# A nanobody against small ribosomal subunit protein bS20

The target is small ribosomal subunit protein bS20 from Verrucomicrobiota: MANTRSALKNIRKNKTRYAQNRAISSRLKTLEKRFLSSVEDKNKDDAISHAASFISALEKSGKRNMAHINKISRKKSRCSALISGI

The starting nanobody, numbered sequentially along its chain, was: QVQLVESGGGLVQAGGSLRLSCGASGTDLSRNVNGWYRQASGKQRELVASILPNGFTIYADSVKGRFTISRDNAKNTVYLQMNSLKPEDTAVYYCKALRPGETTPVSYWGQGTQVTVSS

This is the structural model for those sequences.
């Protein structure tokens, strides 16, 4: 039989973590879209600025184990390649 | 007032090395995207290298493996180490500081330093 106080604490902790992870994931999608849009527009300053925000958020997500380090590294390399091509 | 001052340019023979410095006042470079651009005579200014606030670096394909950008936050200075220089690296090199933003990034330029690579 589960301890009621311990069970409620765990439920509350999981809800908070889930909400934080969902917000981070949503922001990552927004930042990536802004970056890719600025690359499509050939605006190097905007692309670099959006890349700075996107890469910072990517690294933060890695510290929370929301993404594998290899995926984060690949997305960073893609940002570098796309900026170089403007 | 933000000021960027480049130094370290000069004349060097092909295969040689130079180290450019960009000292800043009026802004904290650790919060900026910092970059080196170059403009050869008759050409458009092009990105050479950038370093983001988190230390991530971006290089033009033509300089990868030969040039290294770095930043010393304590000295508020950005460097470009240029190795294995070629005549096509001849240009005026400009330091740029870009404060990132979601809508309108603000950027500042130095006055430039000449690099000439003789064959």
């Amino acid at each position: 039989m589960a301890n009621t106080r311990s069970a409620l604490k765990n439920i509350r902790k999981n809800k908070t973590r889930y909400a934080q992870n969902r917000a981070i994931s949503s922001r990552l999608k927004t930042l990536e879209k802004r970056f890719l849009s600025s690359v499509e527009d050939k605006n190097k300053d905007d692309a670099i600025s959006h890349a700075a925000s996107f890469i910072s958020a990517l690294e933060k997500s890695g510290k929370r184990n929301m993404a594998h380090i290899n995926k984060i590294s690949r997305k960073k390399s893609r940002c570098s390649a796309l900026i170089s091509g403007i | 007032q933000v000021q960027l001052v480049e130094s370290g340019g000069g004349l060097v023979q092909a295969g040689g090395s130079l180290r450019l410095s960009c000292g800043a006042s009026g802004t904290d470079l650790s919060r900026n995207v910092n970059g080196w651009y170059r403009q050869a005579s008759g050409k458009q200014r092009e990105l050479v290298a950038s370093i983001l606030p988190n230390g991530f670096t971006i290089y033009a394909d033509s300089v990868k493996g030969r040039f290294t950008i770095s930043r010393d936050n304590a000295k508020n200075t950005v460097y470009l180490q240029m190795n294995s220089l070629k005549p096509e690296d001849t240009a005026v090199y400009y330091c740029k500081a870009l404060r990132p933003g979601e809508t309108t990034p603000v950027s500042y330029w130095g006055q430039g330093t000449q690099v000439t690579v003789s064959s």

The structures and binding effects described here, however plausible, were computed and not measured.

## 1. Positions 101 and 105

The nanobody's interaction was predicted to lose strength after two CDR3 swaps, glycine 101 to leucine and proline 105 to serine. The backbone of Gly101 had hydrogen-bonded to the target's Ser49, and Pro105 had packed against target Asp45 and Ser49. Both replacements merely grazed Ser49, so either loss could have mattered.

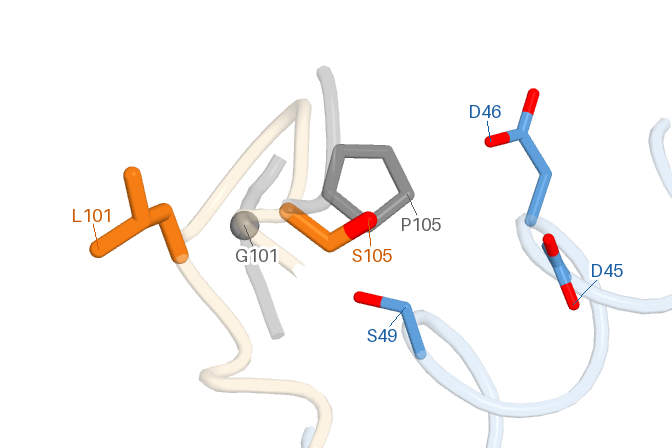
Glycine 101 to leucine and proline 105 to serine, with old side chains gray, new ones orange, and target Asp45, Asp46 and Ser49 blue. Each close-up shows one of several predicted models, with close polar atoms joined by dashes; the text counts only contacts that most of the models share.

## 2. Positions 52, 54, 101 and 102

With leucine 52 to valine, asparagine 54 to tyrosine, glycine 101 to leucine and glutamate 102 to tryptophan, computed affinity decreased relative to the start. In CDR2, the shorter Val52 kept target Ala52 but lost Ile55, while Tyr54 replaced a hydrogen bond to target Glu59 with packing. Leu101 again lacked the Ser49 bond. Trp102 reached target Arg27, Leu31 and Ala57, but the pose shifted and other contacts fell away.

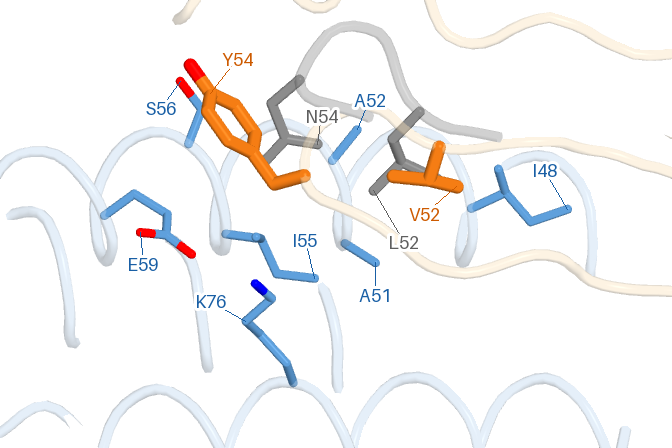
Asparagine 54 to tyrosine and leucine 52 to valine near target Ala52, Ile55, Ser56 and Glu59.

## 3. Positions 33 and 104

Our model estimated that valine 33 to alanine with threonine 104 to serine boosted binding, and both swaps were carried forward. In CDR1, Val33 had packed against target Ile48, which Ala33 only brushed. The binder's Leu98 now packed there, perhaps using the vacated room, although its Leu52 loosened from target Ala52. Neither residue at 104 made steady contact, and the swaps' contributions could not be separated.

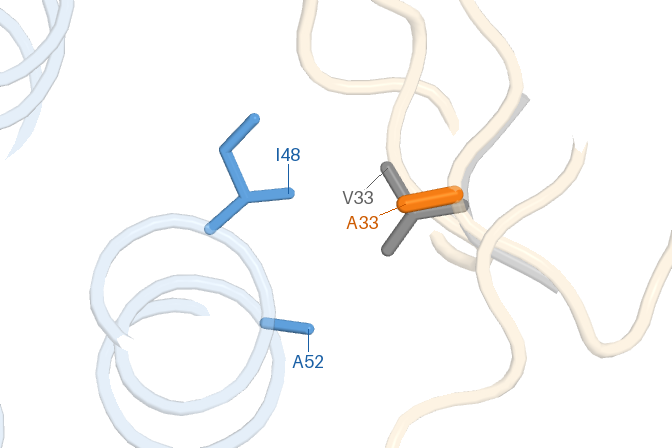
Valine 33 to alanine beside target Ile48 and Ala52.

## 4. Positions 52, 100, 105 and 107

Leucine 52 to alanine, proline 100 to valine, proline 105 to leucine and serine 107 to glutamate greatly weakened the predicted interaction against the best design so far. No reliable pose emerged. Both prolines had rested on target Ser49, and their rings may have braced CDR3. Glu107 also put a negative charge where serine had skirted target Asp45.

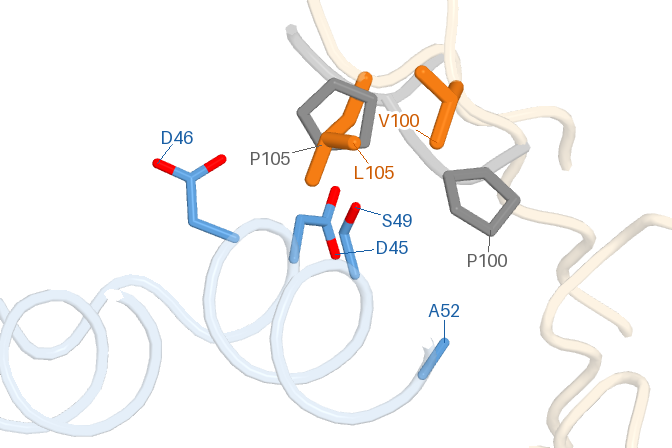
Proline 105 to leucine and proline 100 to valine, laid onto the earlier pose near target Asp45, Asp46 and Ser49.

## 5. Positions 52 and 58

Expected affinity fell steeply following leucine 52 to proline and isoleucine 58 to asparagine, and the model could not place the binder with confidence. Ile58 had packed against target Ser80 and Ile83, a role ill suited to a polar amide. Leu52 had made only light contacts, but proline may have distorted CDR2.

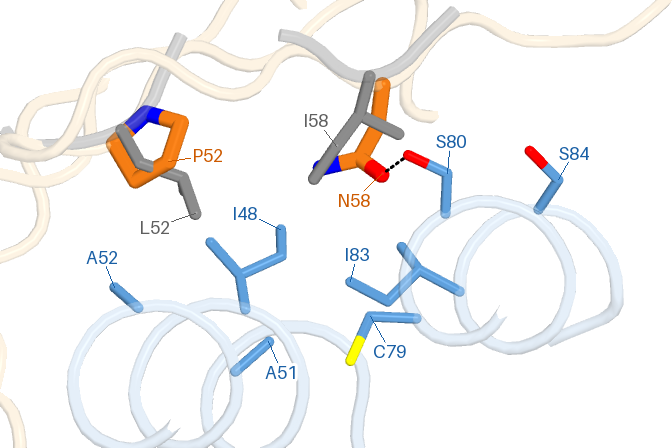
Isoleucine 58 to asparagine and leucine 52 to proline near target Ile48, Ala52, Ser80 and Ile83.

## 6. Positions 57, 58, 59 and 101

The model estimated that threonine 57 to serine, isoleucine 58 to leucine, tyrosine 59 to glycine and glycine 101 to threonine together diminished binding. Leu58 still packed against target Ser80 and Ile83, and the backbone bonds from binder positions 59 and 101 to target Ser84 and Ser49 survived. The binder's Phe56 lost Ser80, but the contacts explained little else.

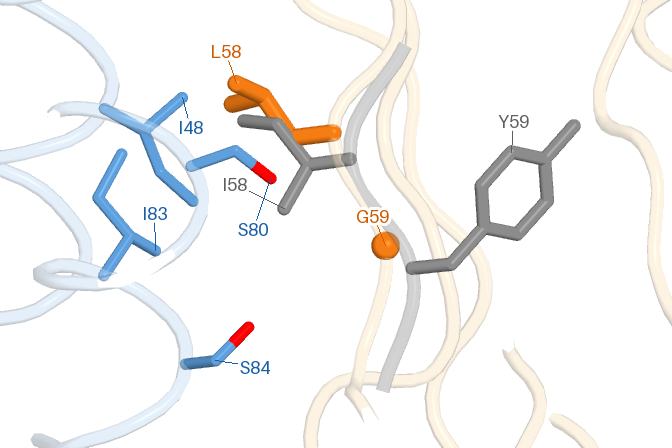
Isoleucine 58 to leucine and tyrosine 59 to glycine beside target Ser80, Ile83 and Ser84.

## 7. Positions 52, 59, 98 and 102

The modelled interaction lost much of its strength with leucine 52 to isoleucine, tyrosine 59 to tryptophan, leucine 98 to alanine and glutamate 102 to glycine. Ile52 packed against target Ile48 and Ala52, but the small Ala98 gave up leucine's hold on target Asp45 and Ile48. The pose shifted, and hydrogen bonds to target Ser49, Glu59 and Ser84 disappeared.

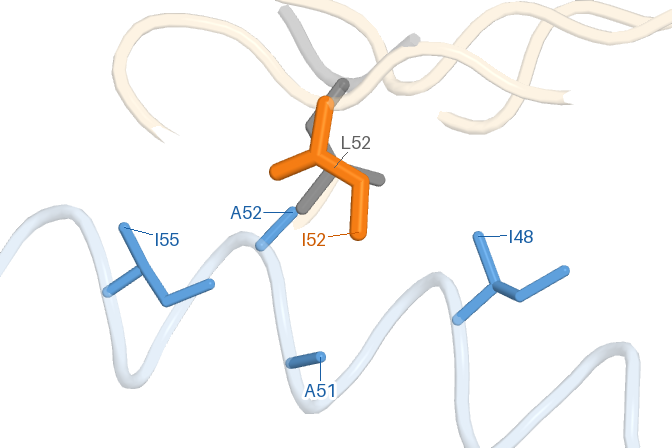
Leucine 52 to isoleucine among target Ile48, Ala51, Ala52 and Ile55.

## 8. Positions 33, 50, 52 and 98

Following alanine 33 to phenylalanine, serine 50 to arginine, leucine 52 to isoleucine and leucine 98 to tyrosine, predicted affinity dropped sharply. All four original residues had bordered target Ile48. Three became much larger, so crowding was a plausible cause, though the pose was too uncertain to show it.

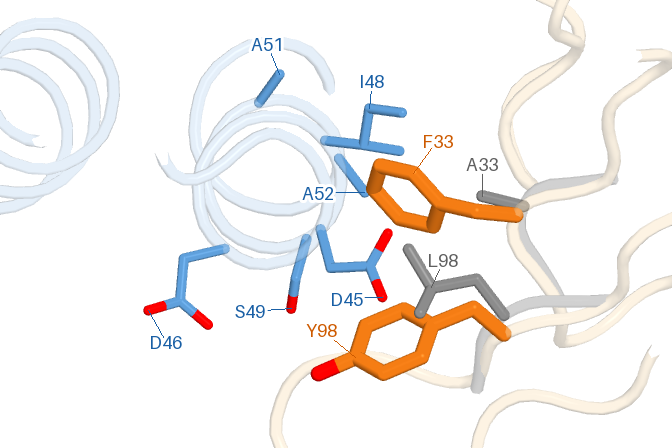
Leucine 98 to tyrosine and alanine 33 to phenylalanine, laid onto the earlier pose around target Asp45, Ile48 and Ser49.

## 9. Positions 100 and 105

By the model's estimate, proline 100 to asparagine with proline 105 to histidine left binding about unchanged, and the pair was not kept. Asn100 hydrogen-bonded to the backbone and side chain of target Ser49. His105 preserved packing against target Asp45 and Asp46 and added a hydrogen bond to Asp46. The prolines were therefore replaceable, and the new bonds may have offset lost rigidity.

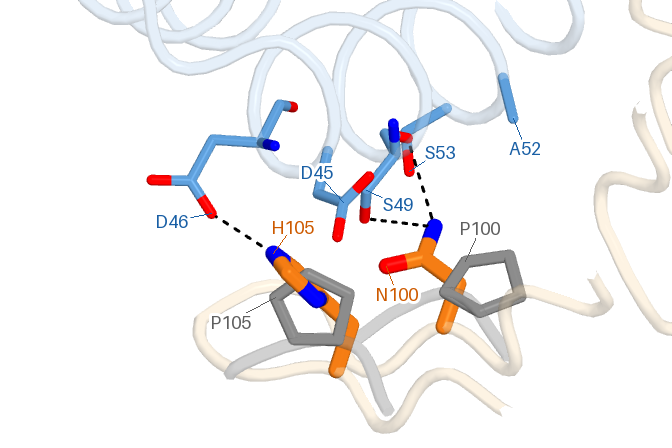
Proline 105 to histidine and proline 100 to asparagine near target Asp45, Asp46 and Ser49.

## 10. Positions 58, 101, 105 and 107

The computed interaction became far weaker with isoleucine 58 to threonine, glycine 101 to histidine, proline 105 to lysine and serine 107 to tyrosine. No dependable pose was found. Lysine might have suited target Asp45 and Asp46, but the design also reduced the nonpolar surface facing target Ile83 and added bulk beside Ser49.

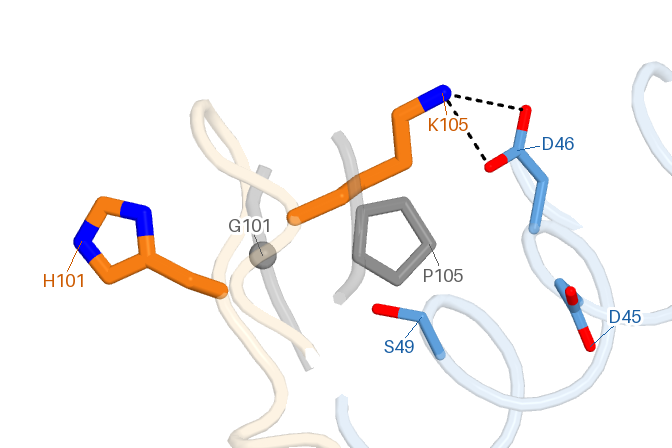
Proline 105 to lysine and glycine 101 to histidine near target Asp45, Asp46 and Ser49.

## 11. Positions 33, 54, 105 and 107

Modelled affinity decreased greatly after alanine 33 to leucine, asparagine 54 to lysine, proline 105 to aspartate and serine 107 to aspartate. The binder's placement was unresolved. Both new aspartates replaced residues near target Asp45, inviting repulsion, and Leu33 may have crowded target Ile48. Any attraction between Lys54 and target Glu59 was apparently insufficient.

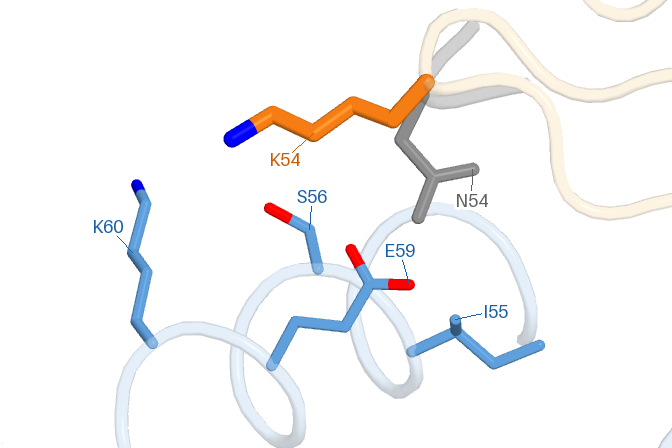
Asparagine 54 to lysine, laid onto the earlier pose near target Ser56, Glu59 and Lys60.

## 12. Positions 98 and 102

Our model estimated that leucine 98 to phenylalanine with glutamate 102 to threonine scarcely changed binding, so the best design so far stood. Phe98 kept target Ile48 and exchanged Asp45 for Ser49, suggesting that another large hydrophobic residue could serve here. Thr102 gained a backbone bond to Ser49, while the binder's Ile58 lost its packing against target Ser80.

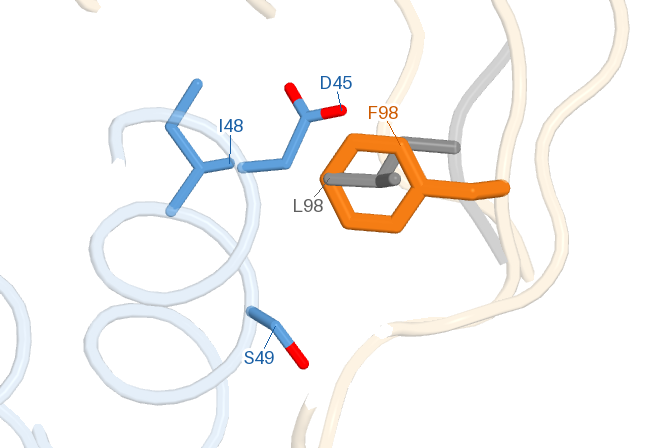
Leucine 98 to phenylalanine beside target Asp45, Ile48 and Ser49.

## 13. Positions 54 and 58

The interaction was predicted to weaken with asparagine 54 to histidine and isoleucine 58 to methionine. His54 hydrogen-bonded to target Ser56 instead of Glu59. Met58 retained target Ser80 and Ile83, though its flexible chain may have fitted less snugly than isoleucine.

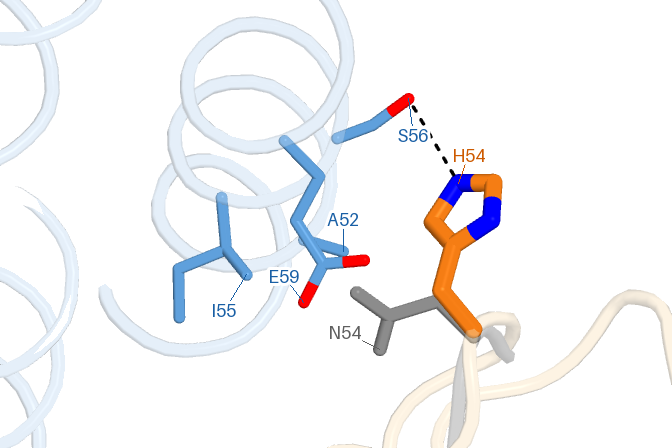
Asparagine 54 to histidine near target Ile55, Ser56 and Glu59.

## 14. Positions 53, 54, 56 and 101

After proline 53 to asparagine, asparagine 54 to leucine, phenylalanine 56 to tyrosine and glycine 101 to tyrosine, expected affinity was much lower. Leu54 packed against target Glu59 but could offer no side-chain hydrogen bond. Tyr56 kept target Ile55 and Lys76 but lost Ser80. Tyr101 lacked the Ser49 bond, and the binder's Leu98 came away from target Asp45 and Ile48, so both loops lost contacts.

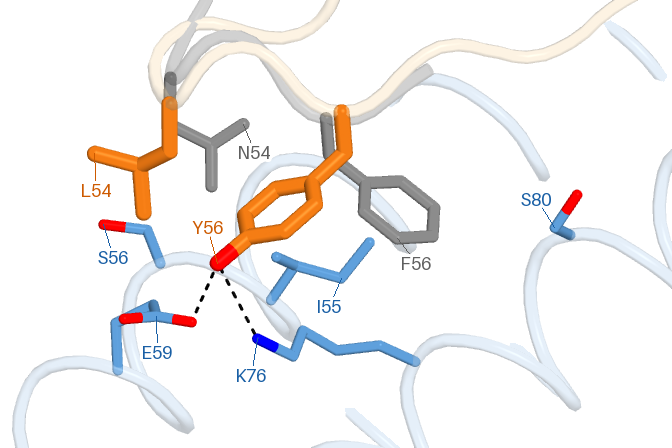
Phenylalanine 56 to tyrosine and asparagine 54 to leucine near target Ile55, Glu59, Lys76 and Ser80.

## 15. Positions 98 and 101

The model estimated that leucine 98 to valine with glycine 101 to alanine reduced binding. Val98 packed against target Ser49 instead of Asp45 and Ile48, and the backbone at 101 turned from Ser49 to target Arg27 and Ser53. The pose shifted, pulling the binder's Phe56 off target Ile55 and Lys76. Valine may have been too short to hold the original arrangement.

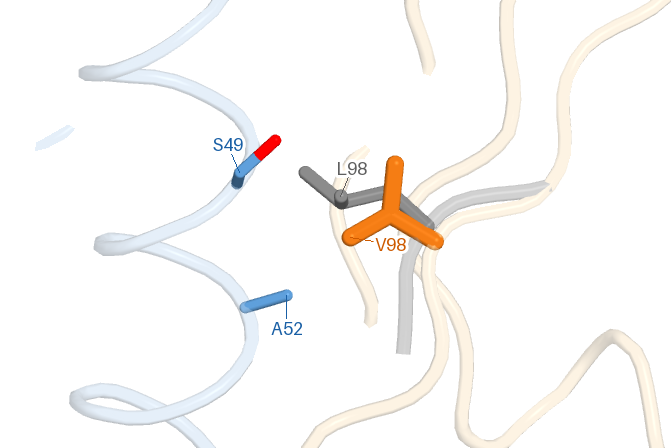
Leucine 98 to valine near target Ser49 and Ala52, with the old binder laid onto the new pose.

## 16. Positions 54, 57, 101 and 103

The predicted interaction gained strength over the best design so far with asparagine 54 to serine, threonine 57 to proline, glycine 101 to serine and threonine 103 to glycine. All four were kept. Ser54 gave up the bond to target Glu59, which was evidently dispensable, while Ser101 preserved the backbone bond to Ser49. Pro57 and Gly103 only skimmed the target. The binder's Leu98 left target Ile48, but its Leu52 and Pro53 settled against target Ala51 and Ala52. Pro57 may have stiffened CDR2, although no swap was isolated.

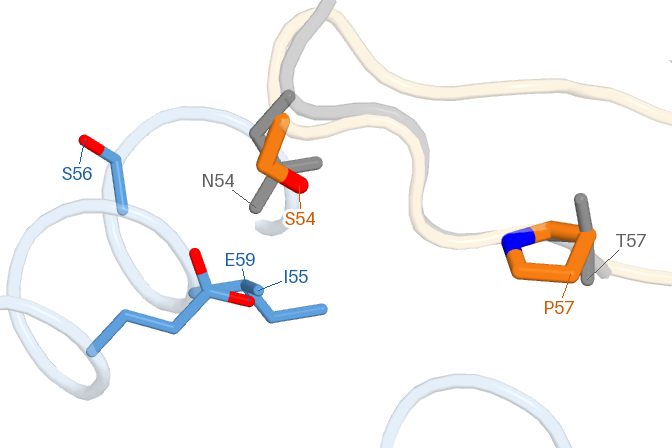
Asparagine 54 to serine and threonine 57 to proline near target Ile55, Ser56 and Glu59.

## What the target wants from a binder

The best design overall combined the swaps of designs 3 and 16. It had a confidently modelled interface and was predicted to bind far better than the start: QVQLVESGGGLVQAGGSLRLSCGASGTDLSRNANGWYRQASGKQRELVASILPSGFPIYADSVKGRFTISRDNAKNTVYLQMNSLKPEDTAVYYCKALRPSEGSPVSYWGQGTQVTVSS

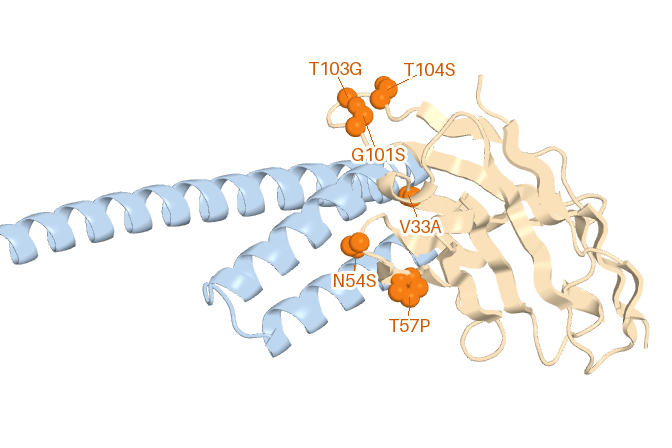
The final complex, with the target pale blue, the binder pale orange and side chains differing from the start as orange spheres.

The predictions favored hydrophobic packing from CDR2 onto the target's helices: binder Leu52 and Pro53 against Ala51 and Ala52, Phe56 against Ile55, Lys76 and Ser80, and Ile58 against Ser80 and Ile83. Every design that replaced Leu52 or Ile58 fared worse, though always alongside other swaps. The binder's Tyr59 added a backbone bond to target Ser84, and its framework Leu47 packed against target Lys44.

In CDR3, they favored salt bridges from binder Lys96 to target Asp45 and from binder Glu102 to target Arg34. Around target Asp45, Asp46 and Ser49, they preferred leucine or phenylalanine at 98, prolines or the asparagine and histidine pair at 100 and 105, and glycine or serine at 101, with its backbone bonded to Ser49.

The predictions disfavored bulk at binder positions 33, 54 and 101, short side chains at 98, polar ones at 58, and added acidic residues near target Asp45. Because swaps always came in groups, these preferences remain inferences.